# Replacements in a minibinder against a Streptomyces acetyltransferase

The starting design is a 92-residue minibinder that sets a strand and a helix against an acetyltransferase from Streptomyces sp. ERV7. All structures and outcomes here are model predictions, not experimental results.

Target: MRLLDEAFQEDPVSSWVFPDPAHRRETHRHLMRAFLEISLAEGRVDLAEDGTATALWVDVPAEPEEAEEDGPAQLRAAVDPGNERVELIGRLTAGVHPHGRAHTYLLLIAVAPDRQGRGVGAALVAPVLERCDREGLPAYLEASSARSSLLYERLGFAHLGEPLRLPGGPLMYPMWREPRG

Starting design: MERKIYLRGLDSSDVLRFVFTDDKVIVFLNDDTVMVIDLKDNNPKDVYKKIKKLLKEYGIGADGLLEVLRIVLAIAFKDLFEEIEEEEEEEE

In the binder's first strand, Lys4, Tyr6 and Arg8 form backbone hydrogen bonds with target Val45, Leu47 and Glu49. Its second helix rests on target Met1, Leu36, Glu37, Leu40 and Leu47. Each design is made from, and compared with, the best so far, called the template.

## L7I

Assume L7I is introduced. Is binding predicted to drop? No, it is predicted to rise, and this design becomes the template.

In the binder's first strand, Ile7 lies against target Leu47 and Glu49, as Leu7 does, while binder Leu65 gains contact with Glu49. Isoleucine branches near the backbone and generally suits strands, so it may steady the pairing.

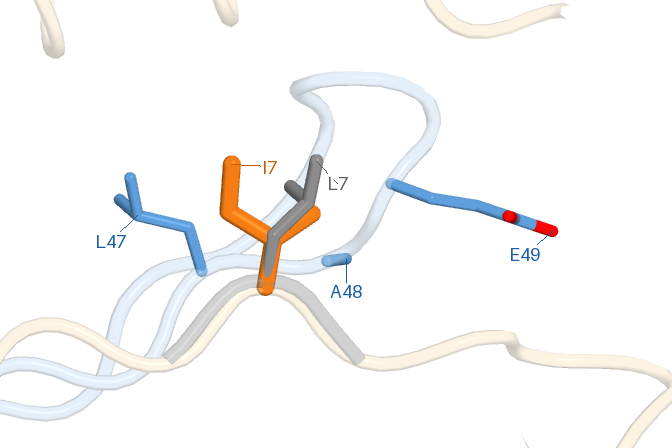
L7I beside target Leu47, Ala48 and Glu49, with the old side chain gray, the new one orange and target residues blue. Dashes in these pictures mark polar contacts in a single prediction; the text counts only contacts that most of the models share.

## D11M

Is D11M worth pursuing for binding? No, it is predicted to bind worse.

Neither aspartate nor methionine holds a lasting target contact from this binder loop. Elsewhere, binder Ile75 loses touch with target Leu36, but the contacts offer no direct explanation.

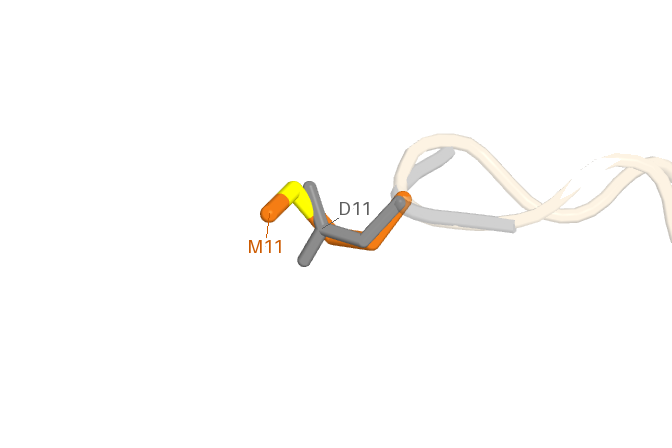
D11M, with no target residue near enough to draw.

## R8N

Does R8N bind more tightly or more loosely than the template? Far more loosely, by prediction.

Binder Arg8 forms a salt bridge with target Asp46 and leans on Leu124 and Pro127, despite the like charge of nearby Arg44. With asparagine, the binder cannot be placed reliably. A short, neutral side chain probably supplies neither the reach nor the charge needed.

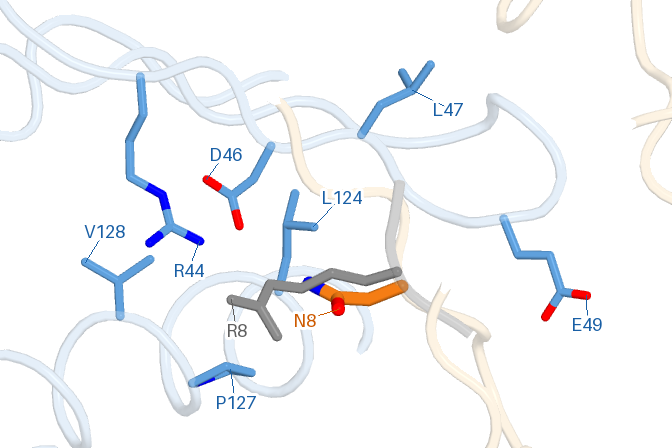
R8N amid target residues including Arg44, Asp46, Leu124 and Pro127.

## A74I

Is A74I favourable or unfavourable for binding? It is predicted to be strongly unfavourable.

On the binder's second helix, both side chains only graze target Arg33. Binder Glu67 loses contact with target Met1, and binder Leu10 gains a backbone hydrogen bond to target Glu49. These shifts do not explain so large a loss.

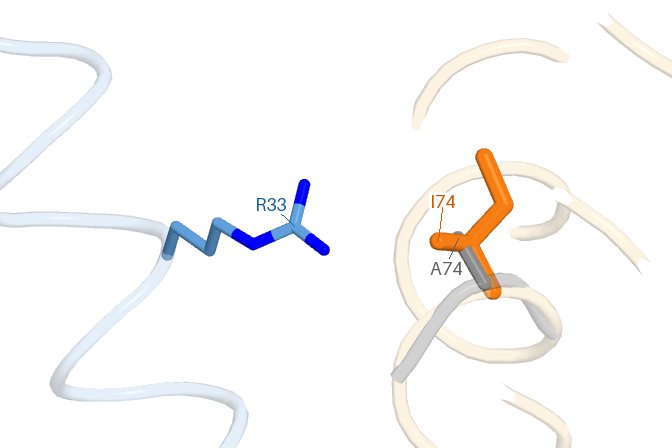
A74I next to target Arg33.

## L10F

Would L10F tighten or loosen the grip on the target? It is expected to loosen it greatly.

Binder Leu10 sits in a loop against target Ala48, whereas the phenylalanine design finds no dependable binding position. The larger, rigid ring may not fit the space that leucine occupies.

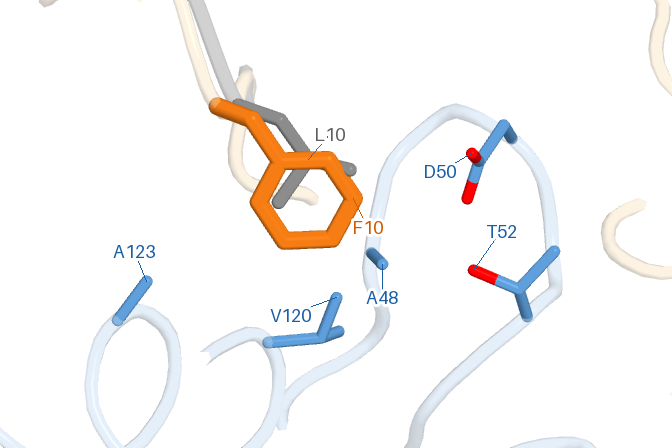
L10F with target Ala48, Asp50, Thr52, Val120 and Ala123.

## A74E

Does A74E favour or disfavour binding? It is predicted to do neither, so the template stays.

Where binder Ala74 hardly reaches target Arg33, Glu74 forms a salt bridge with it. The cost of drawing both charges away from water may cancel their attraction.

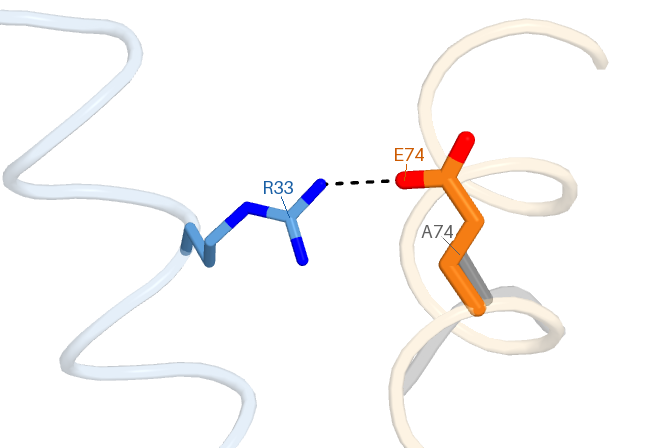
A74E next to target Arg33.

## A62S

Assume A62S is introduced. Is binding predicted to drop? No, it is predicted to stay about level, and the replacement is not kept.

Binder Ala62, in a loop, touches target Asp50, and serine instead hydrogen-bonds to that residue's backbone. Binder Leu10 also gains a backbone hydrogen bond to target Glu49. These bonds may merely replace ones to water.

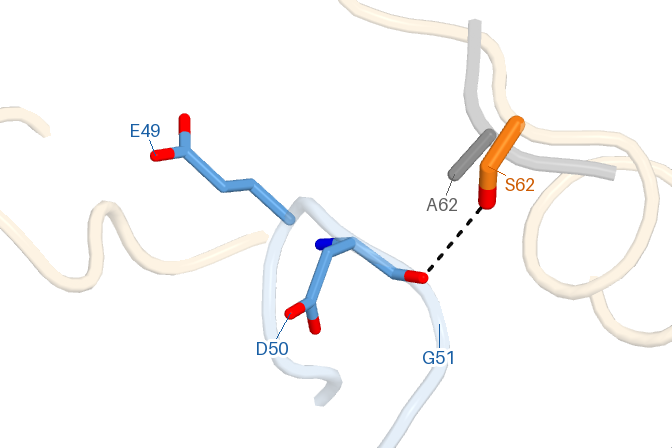
A62S near target Glu49, Asp50 and Gly51.

## Y6K

Is Y6K worth pursuing for binding? No, its predicted binding is far worse.

Binder Tyr6 lies across target Arg44 and Asp46 while its backbone pairs with Val45 and Leu47. Lysine yields no trustworthy model of the complex. Although its charge could complement Asp46, it lacks the flat ring that probably supports this pairing.

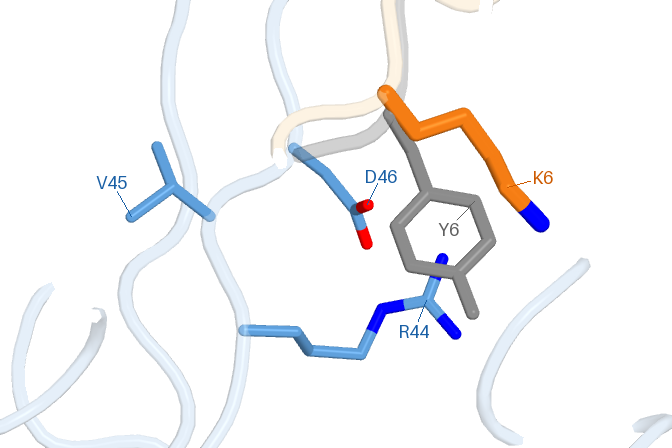
Y6K with target Arg44, Val45 and Asp46.

## V68F

Does V68F bind more tightly or more loosely than the template? Neither; it is predicted to bind about as well and is not carried forward.

From the binder's second helix, Val68 meets target Leu47, while Phe68 also reaches Leu4, Leu36, Val45 and Thr54. Binder Ile71 takes over from Glu67 against target Met1. The strain of accommodating a ring may offset the broader contact.

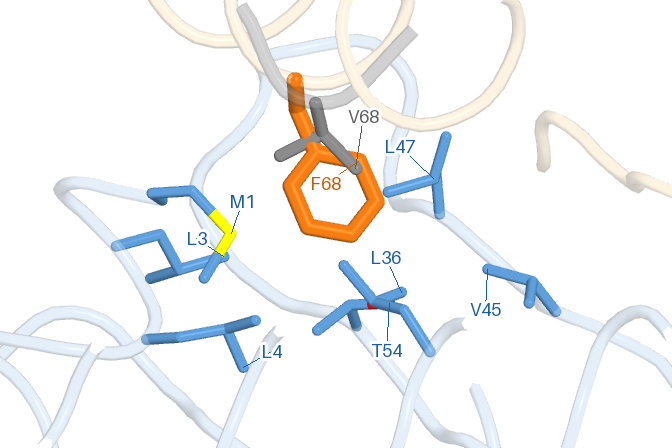
V68F among target residues including Leu4, Leu36, Val45, Leu47 and Thr54.

## I75V

Is I75V favourable or unfavourable for binding? Unfavourable, as computed.

Binder Ile75 spans Arg33, Leu36, Glu37 and Leu40 on a target helix. Valine, one carbon smaller, only brushes Leu40, and contact with target Met1 again passes from binder Glu67 to Ile71. Reduced packing between the helices is the likely cause.

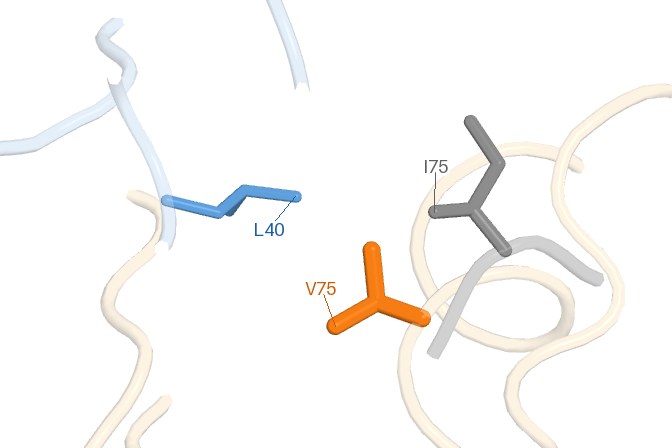
I75V near target Leu40, with the old binder laid onto the new pose.

## Y6H

Would Y6H tighten or loosen the grip on the target? It is predicted to loosen it sharply.

Binder Tyr6 covers target Arg44 and Asp46, but with histidine the binder's placement becomes uncertain. Aromatic character alone seems insufficient, perhaps because this ring is smaller and more polar.

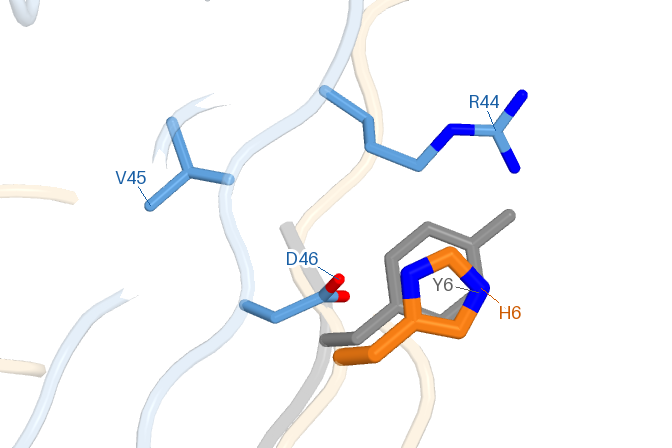
Y6H with target Arg44, Val45 and Asp46.

## Y6W

Does Y6W favour or disfavour binding? It heavily disfavours modelled binding.

Tryptophan offers more ring surface than binder Tyr6 presents to target Arg44 and Asp46, yet no reliable arrangement emerges. Together with lysine and histidine, this suggests that the site depends on tyrosine's particular shape or chemistry.

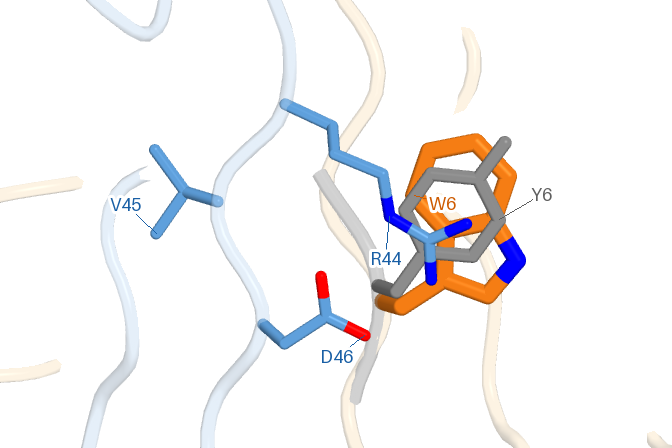
Y6W with target Arg44, Val45 and Asp46.

## S12G

Assume S12G is introduced. Is binding predicted to drop? No, it is predicted to rise, and the template now carries L7I+S12G.

Binder Ser12 has no persistent target contact, while Gly12 lightly touches target Ala123 and Pro127. In the same loop, Leu10 shifts from target Ala48 to Asp50. Glycine permits backbone angles that other residues resist, which may let the loop settle more comfortably.

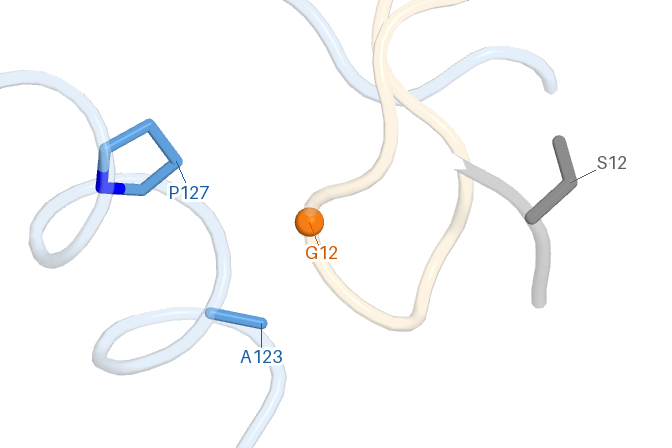
S12G near target Ala123 and Pro127, with the old binder laid onto the new pose.

## L10Y

Is L10Y worth pursuing for binding? No, it is expected to bind much worse.

Binder Tyr10 keeps leucine's contact with target Asp50 and adds a hydrogen bond to it. Binder Val15 gains contact with target Glu49, but binder Arg8 no longer packs against target Asp46. As with phenylalanine, a bulky ring may disturb the loop and adjoining strand.

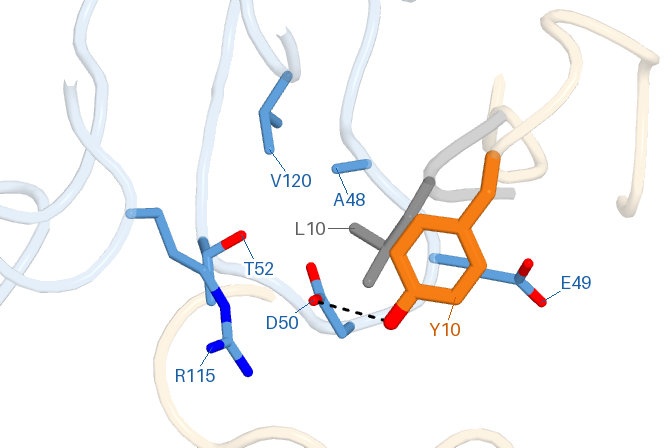
L10Y among target residues including Ala48, Glu49 and Asp50.

## G9V

Does G9V bind more tightly or more loosely than the template? Much more loosely, according to the prediction.

Both residues only skim target Glu49. Binder Leu10 gains packing and a backbone hydrogen bond with Glu49, while binder Arg8 loses its packing against target Asp46. Valine may restrict the backbone where the binder's strand turns into a loop.

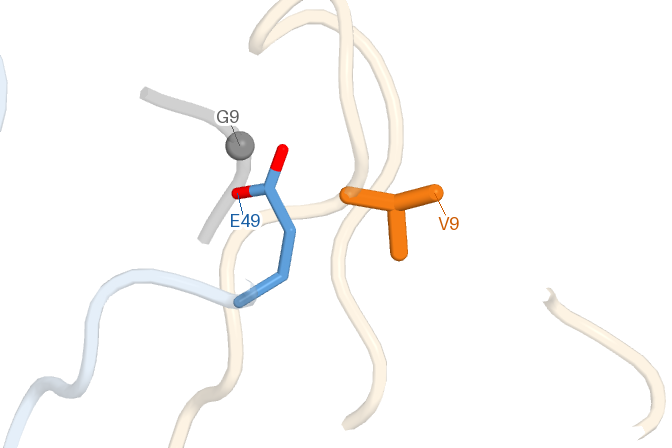
G9V beside target Glu49.

## R8Y

Is R8Y favourable or unfavourable for binding? It is predicted to be very unfavourable.

Binder Tyr8 preserves the backbone pairing and the contacts with target Asp46, Leu124 and Pro127, and hydrogen-bonds to Arg44. However, the salt bridge to Asp46 disappears, as does binder Tyr6's contact with that residue. Asparagine and tyrosine both lack arginine's charge, suggesting that it matters here.

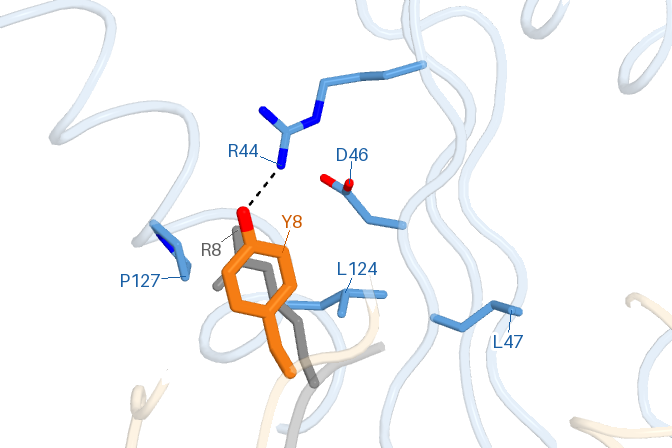
R8Y with target Arg44, Asp46, Leu47, Leu124 and Pro127.

## L7I+S12G

The best design overall carries L7I+S12G and is predicted to bind far better than the starting design, with a confidently modelled interface.

Final design: MERKIYIRGLDGSDVLRFVFTDDKVIVFLNDDTVMVIDLKDNNPKDVYKKIKKLLKEYGIGADGLLEVLRIVLAIAFKDLFEEIEEEEEEEE

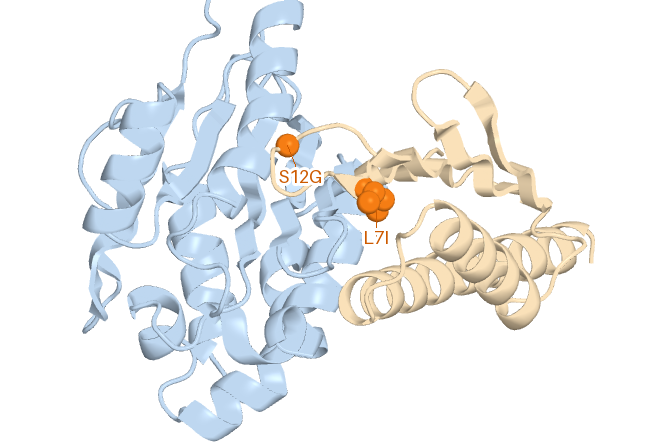
The final complex, with the target pale blue, the binder pale orange and the L7I+S12G replacements as orange spheres.

## What this target wants

The predictions favour a binder strand paired with target Val45, Leu47 and Glu49. Along it, they prefer tyrosine at position 6 over target Arg44 and Asp46, isoleucine at 7, and long, positively charged arginine at 8 to pair with Asp46. In the following loop, they favour glycine at 9 and 12, leucine at 10 and aspartate over methionine at 11.

On the binder's helix, Leu65, Val68, Ile71, Val72 and Ile75 form a nonpolar face against target Leu4, Leu36, Leu40 and Leu47. Added contacts at binder positions 62, 68 and 74 bring no predicted gain. The predictions argue against replacing binder Tyr6 or Arg8, and against valine at 9 or 75, aromatic rings at 10 and isoleucine at 74.